A helical minibinder against a bacterial DUF7660 protein

The starting design is an 85-residue, three-helix minibinder that lies against its target, a bacterial DUF7660 domain-containing protein, through its first and third helices and the loop preceding the third.

Target sequence: MEHKQHKLKTEMATKLRDALEQVSDERSFVEFLAHLATDWFTEAEIEATMPSSPYSSGVLGWENGSIGAFLEASCAWANASTKGLKYYTPSENPWRRAADILMAGKIYE

Starting binder sequence: MDPFEQIIAYNKRIRELLNQLAQLLDEAAEAKSNKEPFEELKEQIDEIAKELIKEFGQDNPFHRDSPKLKSQLQELVDIYMKLIQ

Backbone model:
């Protein structure tokens, strides 16, 4: 059971990262958004059956567990990253920039 | 390493420390309930709490001022202070 869950975590992370890397226009942005939503619901389903420790991230790495927290984290990271960060250069493509902001909304605390 | 993997790696380290602290506090509480000394556990708890305070207080681009993480750390610190009074 734990080995199957680890494989699923790796597959989901790979799918989400690949979808983000492909974002260049509205269609690929919407495809990324669909993958992000699937990632959320997949975690919710697993957590309903096998809850993580209260001191852990969700099983797929979600740190922001409500619509409000996700939106606030996205906004905070967007503001912090507008001129770049040590680890991040903003894309000139607004679809990719928007996707990056939403990805950060999942994980930025 | 891509930018989001770096944020994720930072989160994993902080979460690992919080879980270790919670586990040590559970062990210390059990020892106290059994009227056993727990000085070695106390030393381990002190070291992890110091590391968390250092990491949480550092200016770094991987996290913001997170009310959730601060609340979780404060909860564990409160448990510890009650154990050692």

In the binder's first helix, Phe4 rests among target Leu20, Trp77, Met103 and Ile107, and Arg15 forms salt bridges with target Glu63 and Glu109. Binder Asn19, Ala22, Gln72, Glu75 and Leu76 gather around target Tyr55. From the binder's loop, Pro61 and Phe62 meet target Tyr87, while Arg64 pairs with target Glu72.

Every structure and outcome here reflects a computed view of the interface, and none is a laboratory measurement. Substitutions are always in the binder, and each variant is built on and compared with the current lead, initially the starting design.

The first variant combines N19K, R64E, K68R and L76K, and predicted affinity decreases sharply. No reliable binding arrangement emerges, so only the former contacts offer clues. Binder Arg64 paired with target Glu72 and lay beside Glu109, where a glutamate would probably be repelled. Lysines also replace two of the binder residues surrounding target Tyr55. The variant is dropped.

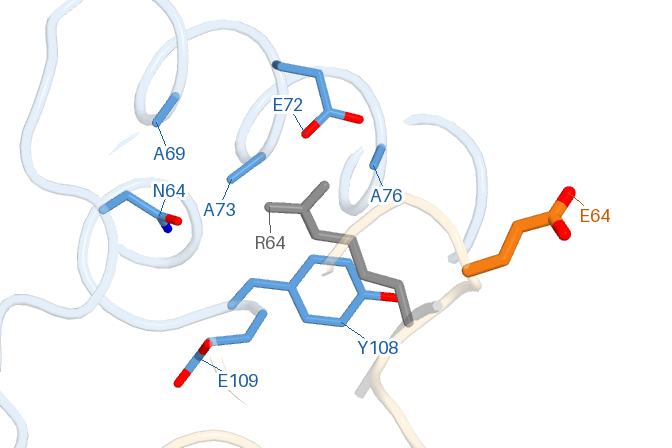
R64E near target Glu72, Tyr108 and Glu109, with the variant laid onto the earlier design's pose; in the close-ups, the old side chain is gray, the new one orange and target residues blue. Each close-up shows one of several predicted models, with close polar atoms joined by dashes; the text goes by what most predictions agree on, which may be fewer bonds.

Together, I7Y, H63I and Q72D are predicted to impair binding severely. Binder Tyr7 keeps the contact with target Ile107 but exchanges Tyr87 for Tyr108, and Ile63 has no consistent partner. The binder's shorter Asp72 loses the hydrogen bond that glutamine made to the backbone of target Pro54, and Pro61 lets go of target Tyr87. These scattered losses may add up, and the lead stands.

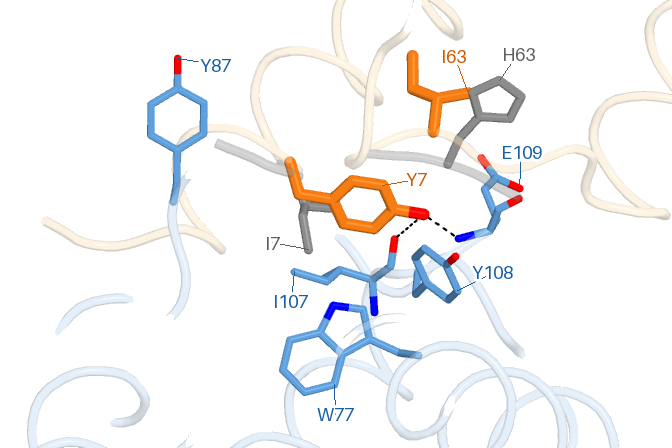
I7Y and H63I, shown with target Trp77, Tyr87, Ile107, Tyr108 and Glu109.

The set I7M, N11Q, P61I and L76Y is predicted to be strongly deleterious. The model cannot place this binder with confidence, and it is discarded. In the lead, binder Asn11 hydrogen-bonds to the backbone of target Ile107, a link that glutamine's extra length might spoil. The other substitutions alter binder residues that touched target Tyr87, Ile107 and Tyr55, so no single cause can be assigned.

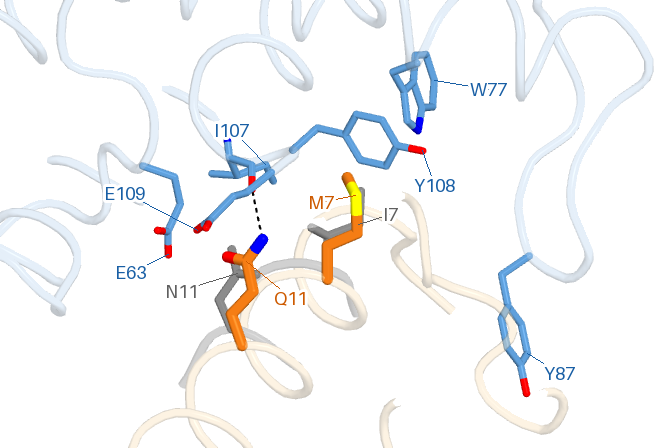
I7M and N11Q beside target Glu63, Tyr87, Ile107 and Tyr108.

With P61I, R64K, Q72R and E75M, predicted affinity falls steeply. Binder Lys64 preserves the positive charge but only grazes target Tyr108, without the salt bridge to Glu72, which suggests that arginine's reach and broad guanidinium group matter. The other replacements give up hydrogen bonds to target Tyr87, Pro54 and Tyr55. None is retained.

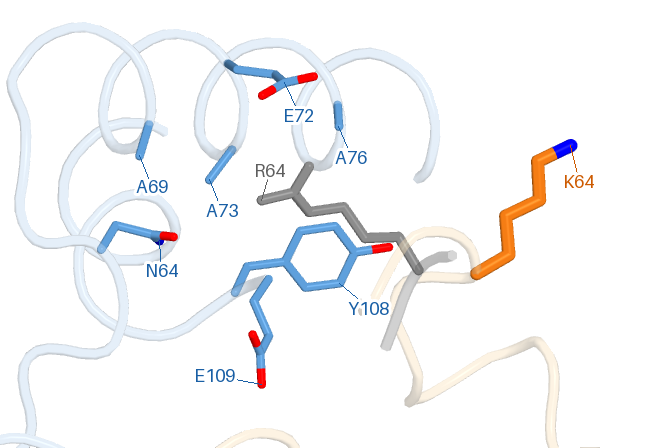
R64K with target Glu72, Ala73, Ala76, Tyr108 and Glu109.

Introducing N11D, L18K, P61T and E75S is predicted to weaken binding greatly. The variant has no dependable modelled position and is set aside. Aspartate lacks the amide with which binder Asn11 can donate a hydrogen bond, and it brings negative charge next to target Glu63. Binder Ser75 may also be too short to reach target Tyr55. Both explanations remain conjectures.

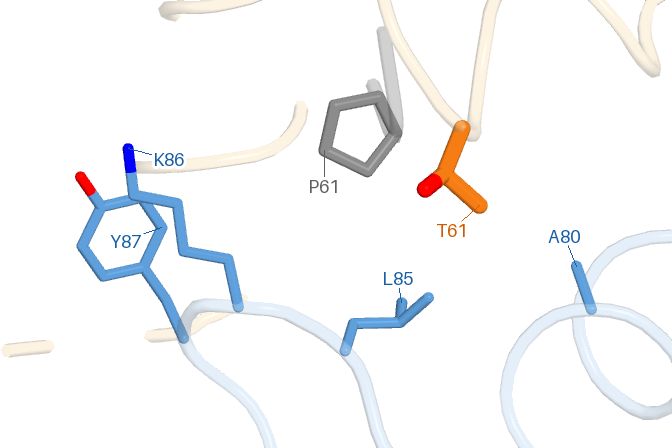
P61T near target Leu85, Lys86 and Tyr87.

The combination of Q6R, F62A and L69K is predicted to be beneficial. Binder Leu69 offered only hydrocarbon to target Glu109, whereas Lys69 forms salt bridges with both Glu109 and Glu63, a plausible source of the gain, although binder Arg15 loses its own bridge to Glu109. Binder Arg6 settles against target Tyr87 as Phe62, Pro3 and Ile7 give up that ring. All three substitutions enter the current lead.

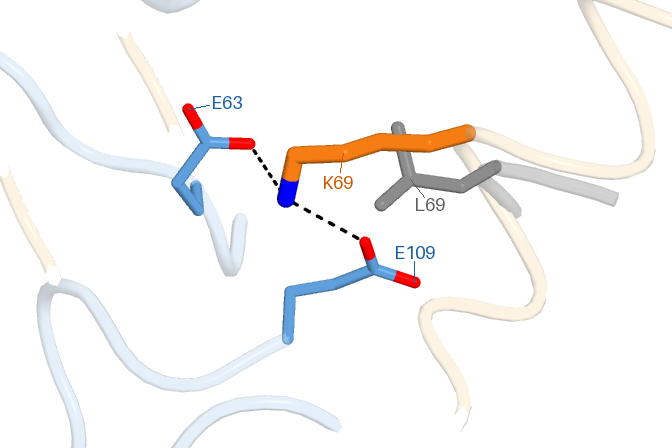
L69K with target Glu63 and Glu109.

When Y10D, R15L, R64K and K68Y are made, predicted affinity decreases greatly. No convincing complex is obtained, and the lead is unchanged. Leucine cannot reproduce binder Arg15's salt bridge to target Glu63 or its side-chain hydrogen bonding at the Tyr55 backbone. The binder also gives up Arg64 and Lys68, and such a depletion of basic groups probably suits this acidic surface poorly.

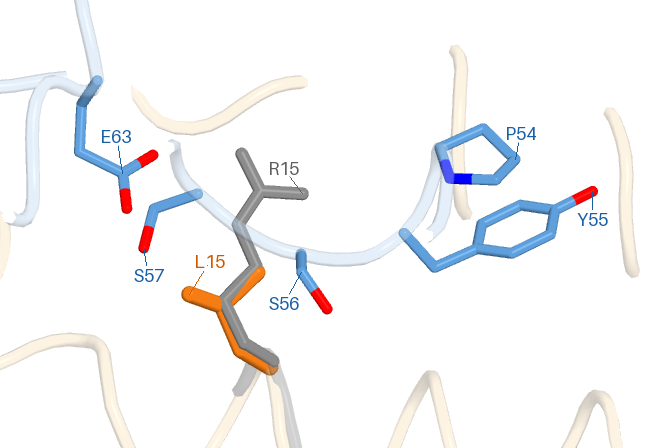
R15L near target Tyr55, Ser56 and Glu63, with the variant laid onto the earlier design's pose.

A variant bearing M1V, F4K and A62W is predicted to impair binding. Binder Lys4 still lies along target Leu20, Met103 and Ile107, but loses the ring's contacts with Trp77, Asp100 and Ala104. A slender, charged side chain is probably a poor filling for this largely nonpolar pocket. Binder Asp2 also parts from target Arg17. Binder Trp62 gains contact with target Leu85, Lys86 and Tyr87, but the set is not adopted.

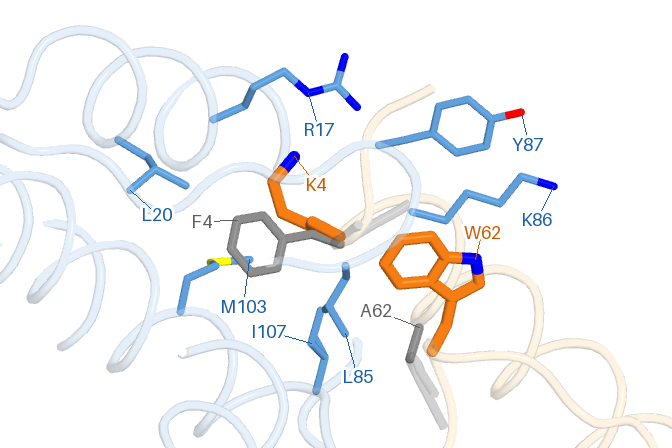
F4K and A62W with target Leu20, Met103, Ile107, Leu85, Lys86 and Tyr87.

With P3A, H63E, S66G and P67K, predicted affinity increases. Binder Ala3 trades proline's contact with target Tyr88 for a backbone hydrogen bond to Tyr87, and binder Lys67 makes one to target Glu109. Proline has no backbone NH to donate, so removing it from these helix starts may be what helps. Binder Gly66 gives up serine's hydrogen bond to target Glu109, while the binder's Glu63 stays peripheral. The four are carried forward together.

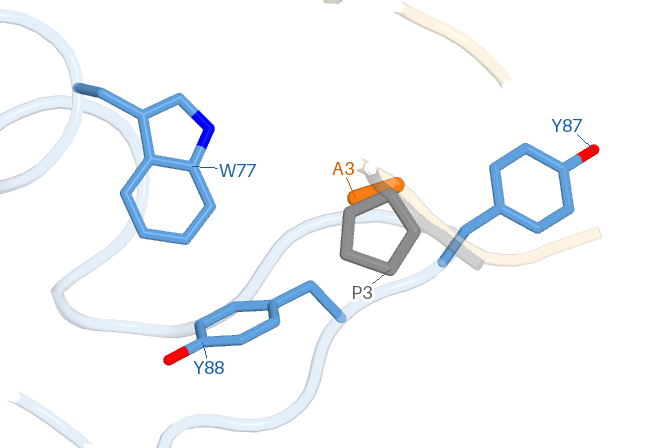
P3A beside target Trp77, Tyr87 and Tyr88.

The substitutions M1Y, D2T and N19I are predicted to be deleterious. Binder Tyr1 reaches target Arg17, Leu20 and Met103, but Thr2 loses aspartate's salt bridge to Arg17, even as binder Glu5 gains one, and Ala3 loses its bond to target Tyr87. Binder Ile19 lies against target Tyr55 and Ser56 without asparagine's hydrogen bonds to that loop. Either region could be responsible, and the current lead remains.

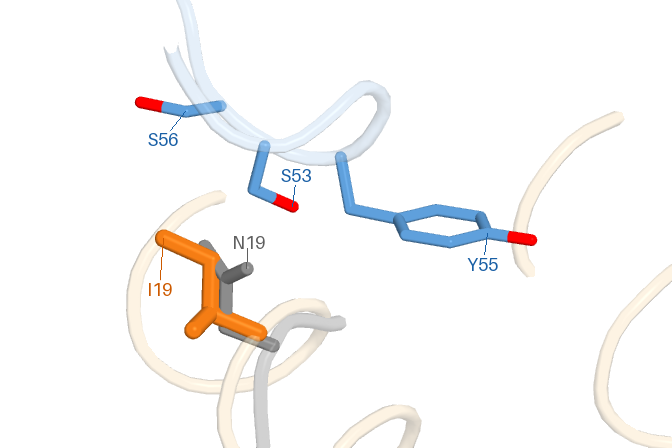
N19I with target Ser53, Tyr55 and Ser56.

For E39D, K54E and Q58A, the prediction is a large decrease in affinity. The complex can no longer be modelled with confidence, yet none of these binder positions, in the second helix and the following loop, had a lasting contact with the target. The contacts do not explain the result, and the variant is abandoned.

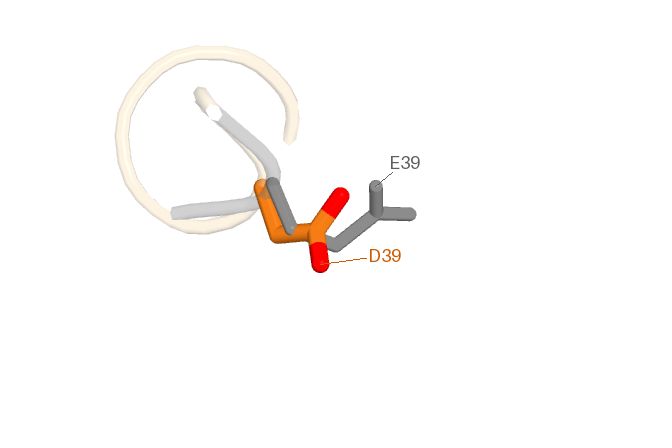
E39D, with the variant laid onto the earlier design's pose and no target residue close enough to be drawn.

Combining N19V, A22G and I79R is predicted to improve binding. Binder Arg79 hydrogen-bonds to target Tyr55, with which isoleucine had no regular contact, and binder Arg6 gains a hydrogen bond to target Tyr87. Binder Gly22 loses touch with Tyr55. Binder Val19, like Ile19 earlier, rests on target Tyr55 and Ser56 without hydrogen bonds, so asparagine is evidently dispensable in this setting, and the differing outcomes may owe more to the accompanying substitutions. This variant becomes the current lead.

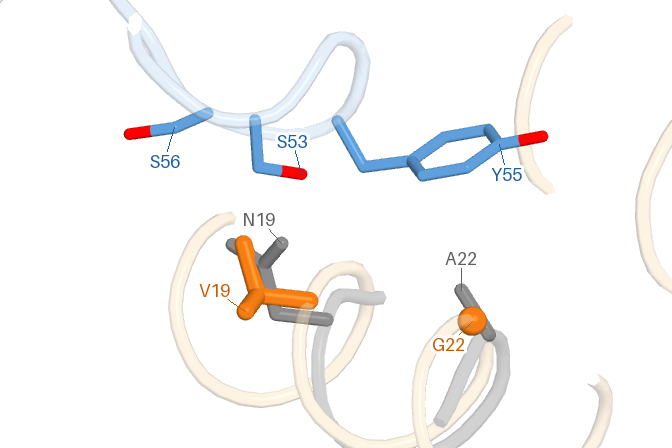
N19V and A22G beside target Ser53, Tyr55 and Ser56.

The trio S33A, G57A and K68Q is predicted to be neutral. Binder positions 33 and 57 stay clear of the target. Binder Gln68 keeps the hydrogen bond to target Glu109, which is made through the binder's backbone and so presumably does not require lysine. The lead is kept as it was.

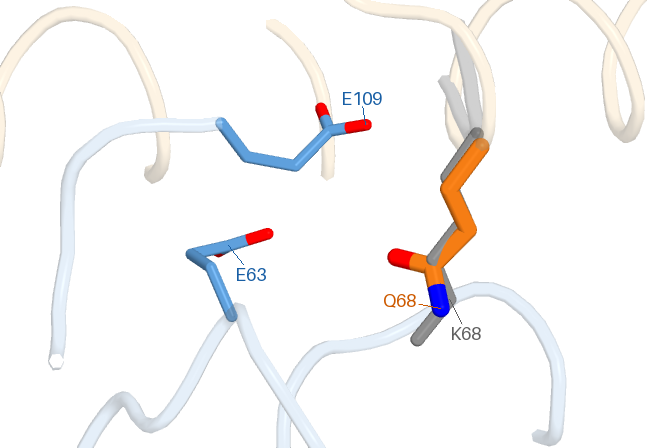
K68Q with target Glu63 and Glu109.

Predicted affinity for the E16K, K54E and R64Y variant decreases. Binder Tyr64 hydrogen-bonds to the backbone of target Ile107 and Glu109, but forfeits the salt bridge to Glu72 and the contact with Ala76. Binder Arg6 also loses its hydrogen bond to target Tyr87. The other two substitutions lie away from the interface, making the loss of Arg64 the likeliest cause, though it is not isolated. The lead stays.

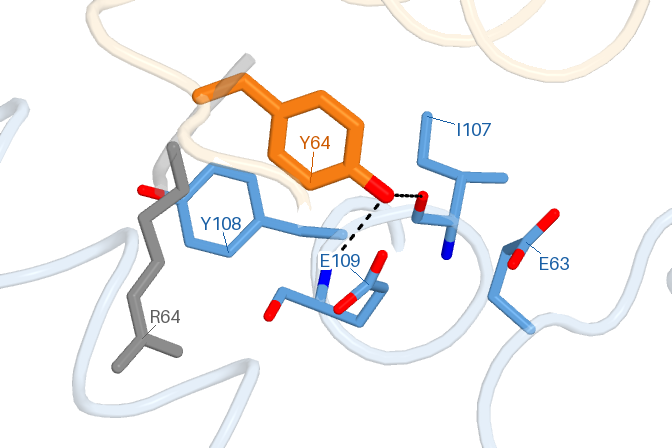
R64Y with target Glu63, Ile107, Tyr108 and Glu109, the old binder laid onto the new pose.

Making R15Q, V19T and R64W is predicted to be highly deleterious. Binder Gln15 still touches target Ser56 but loses the bonds to Glu63 and the Tyr55 backbone. Binder Trp64 merely skims target Tyr108 and Glu109, Thr19 makes only faint contact, and Arg79 no longer bonds to target Tyr55. Neither polarity nor bulk appears to stand in for the two arginines, and the set is rejected.

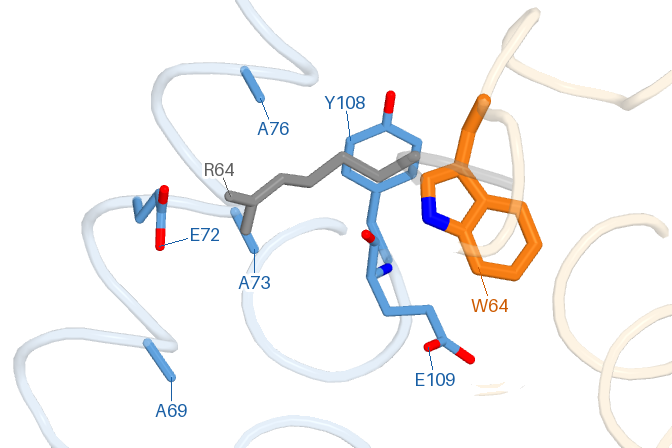
R64W near target Glu72, Ala76, Tyr108 and Glu109.

The group R6Q, E63Q, K69M and Q72Y is predicted to impair binding greatly. Binder Met69 has roughly lysine's shape but no charge, and its salt bridges to target Glu63 and Glu109 disappear, although binder Lys68 picks up Glu63. Binder Gln6 and Tyr72 keep their neighbors but lose hydrogen bonds to target Tyr87 and Pro54, respectively, and Arg79 loses its bond to target Tyr55. Proximity without polar pairing seems insufficient, and the lead is unchanged.

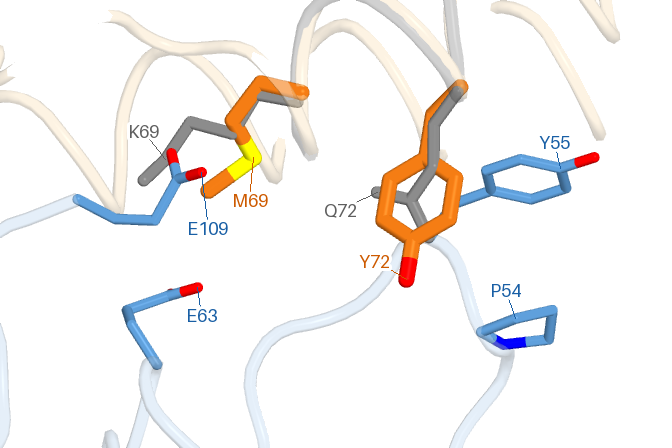
Q72Y and K69M with target Pro54, Tyr55, Glu63 and Glu109.

The best design overall therefore carries P3A, Q6R, N19V, A22G, F62A, H63E, S66G, P67K, L69K and I79R. Its interface is modelled with confidence, and its predicted affinity is far higher than that of the starting design.

Final binder sequence: MDAFERIIAYNKRIRELLVQLGQLLDEAAEAKSNKEPFEELKEQIDEIAKELIKEFGQDNPAERDGKKKKSQLQELVDRYMKLIQ

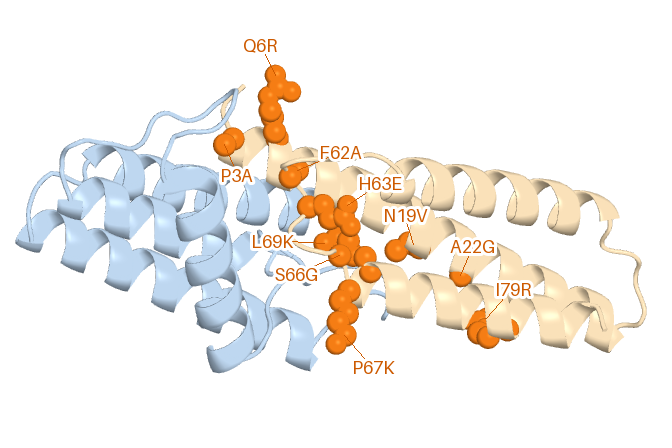
The whole final complex, with the target in pale blue, the binder in pale orange and side chains that differ from the start as orange spheres.

Because substitutions always came in groups, the preferences of individual positions are inferences. Most consistently, the predictions favor basic binder side chains facing the target's glutamates: Arg15 toward Glu63, Lys69 toward Glu63 and Glu109, and Arg64 toward Glu72. Every variant that replaces Arg64 fares worse, even with lysine. They also favor a large nonpolar ring at binder position 4, in the pocket of target Leu20, Trp77, Met103 and Ile107, with binder Ile7 and Ile8 alongside and Asn11 bonding to the backbone of target Ile107.

Around target Tyr55, the favored binder offers nonpolar contact from Val19 and Leu76 and hydrogen bonds from Glu75 and Arg79, while Gln72 holds the neighboring Pro54 backbone. At target Tyr87 and Glu109, the predictions favor backbone hydrogen bonds from non-proline residues at binder positions 3 and 67, with Arg6 adding a bond to Tyr87. They argue against neutralizing or reversing the binder's key positive charges, putting lysine in the nonpolar pocket, exchanging well-placed polar groups for bulk, and assuming that positions away from the interface can be changed freely.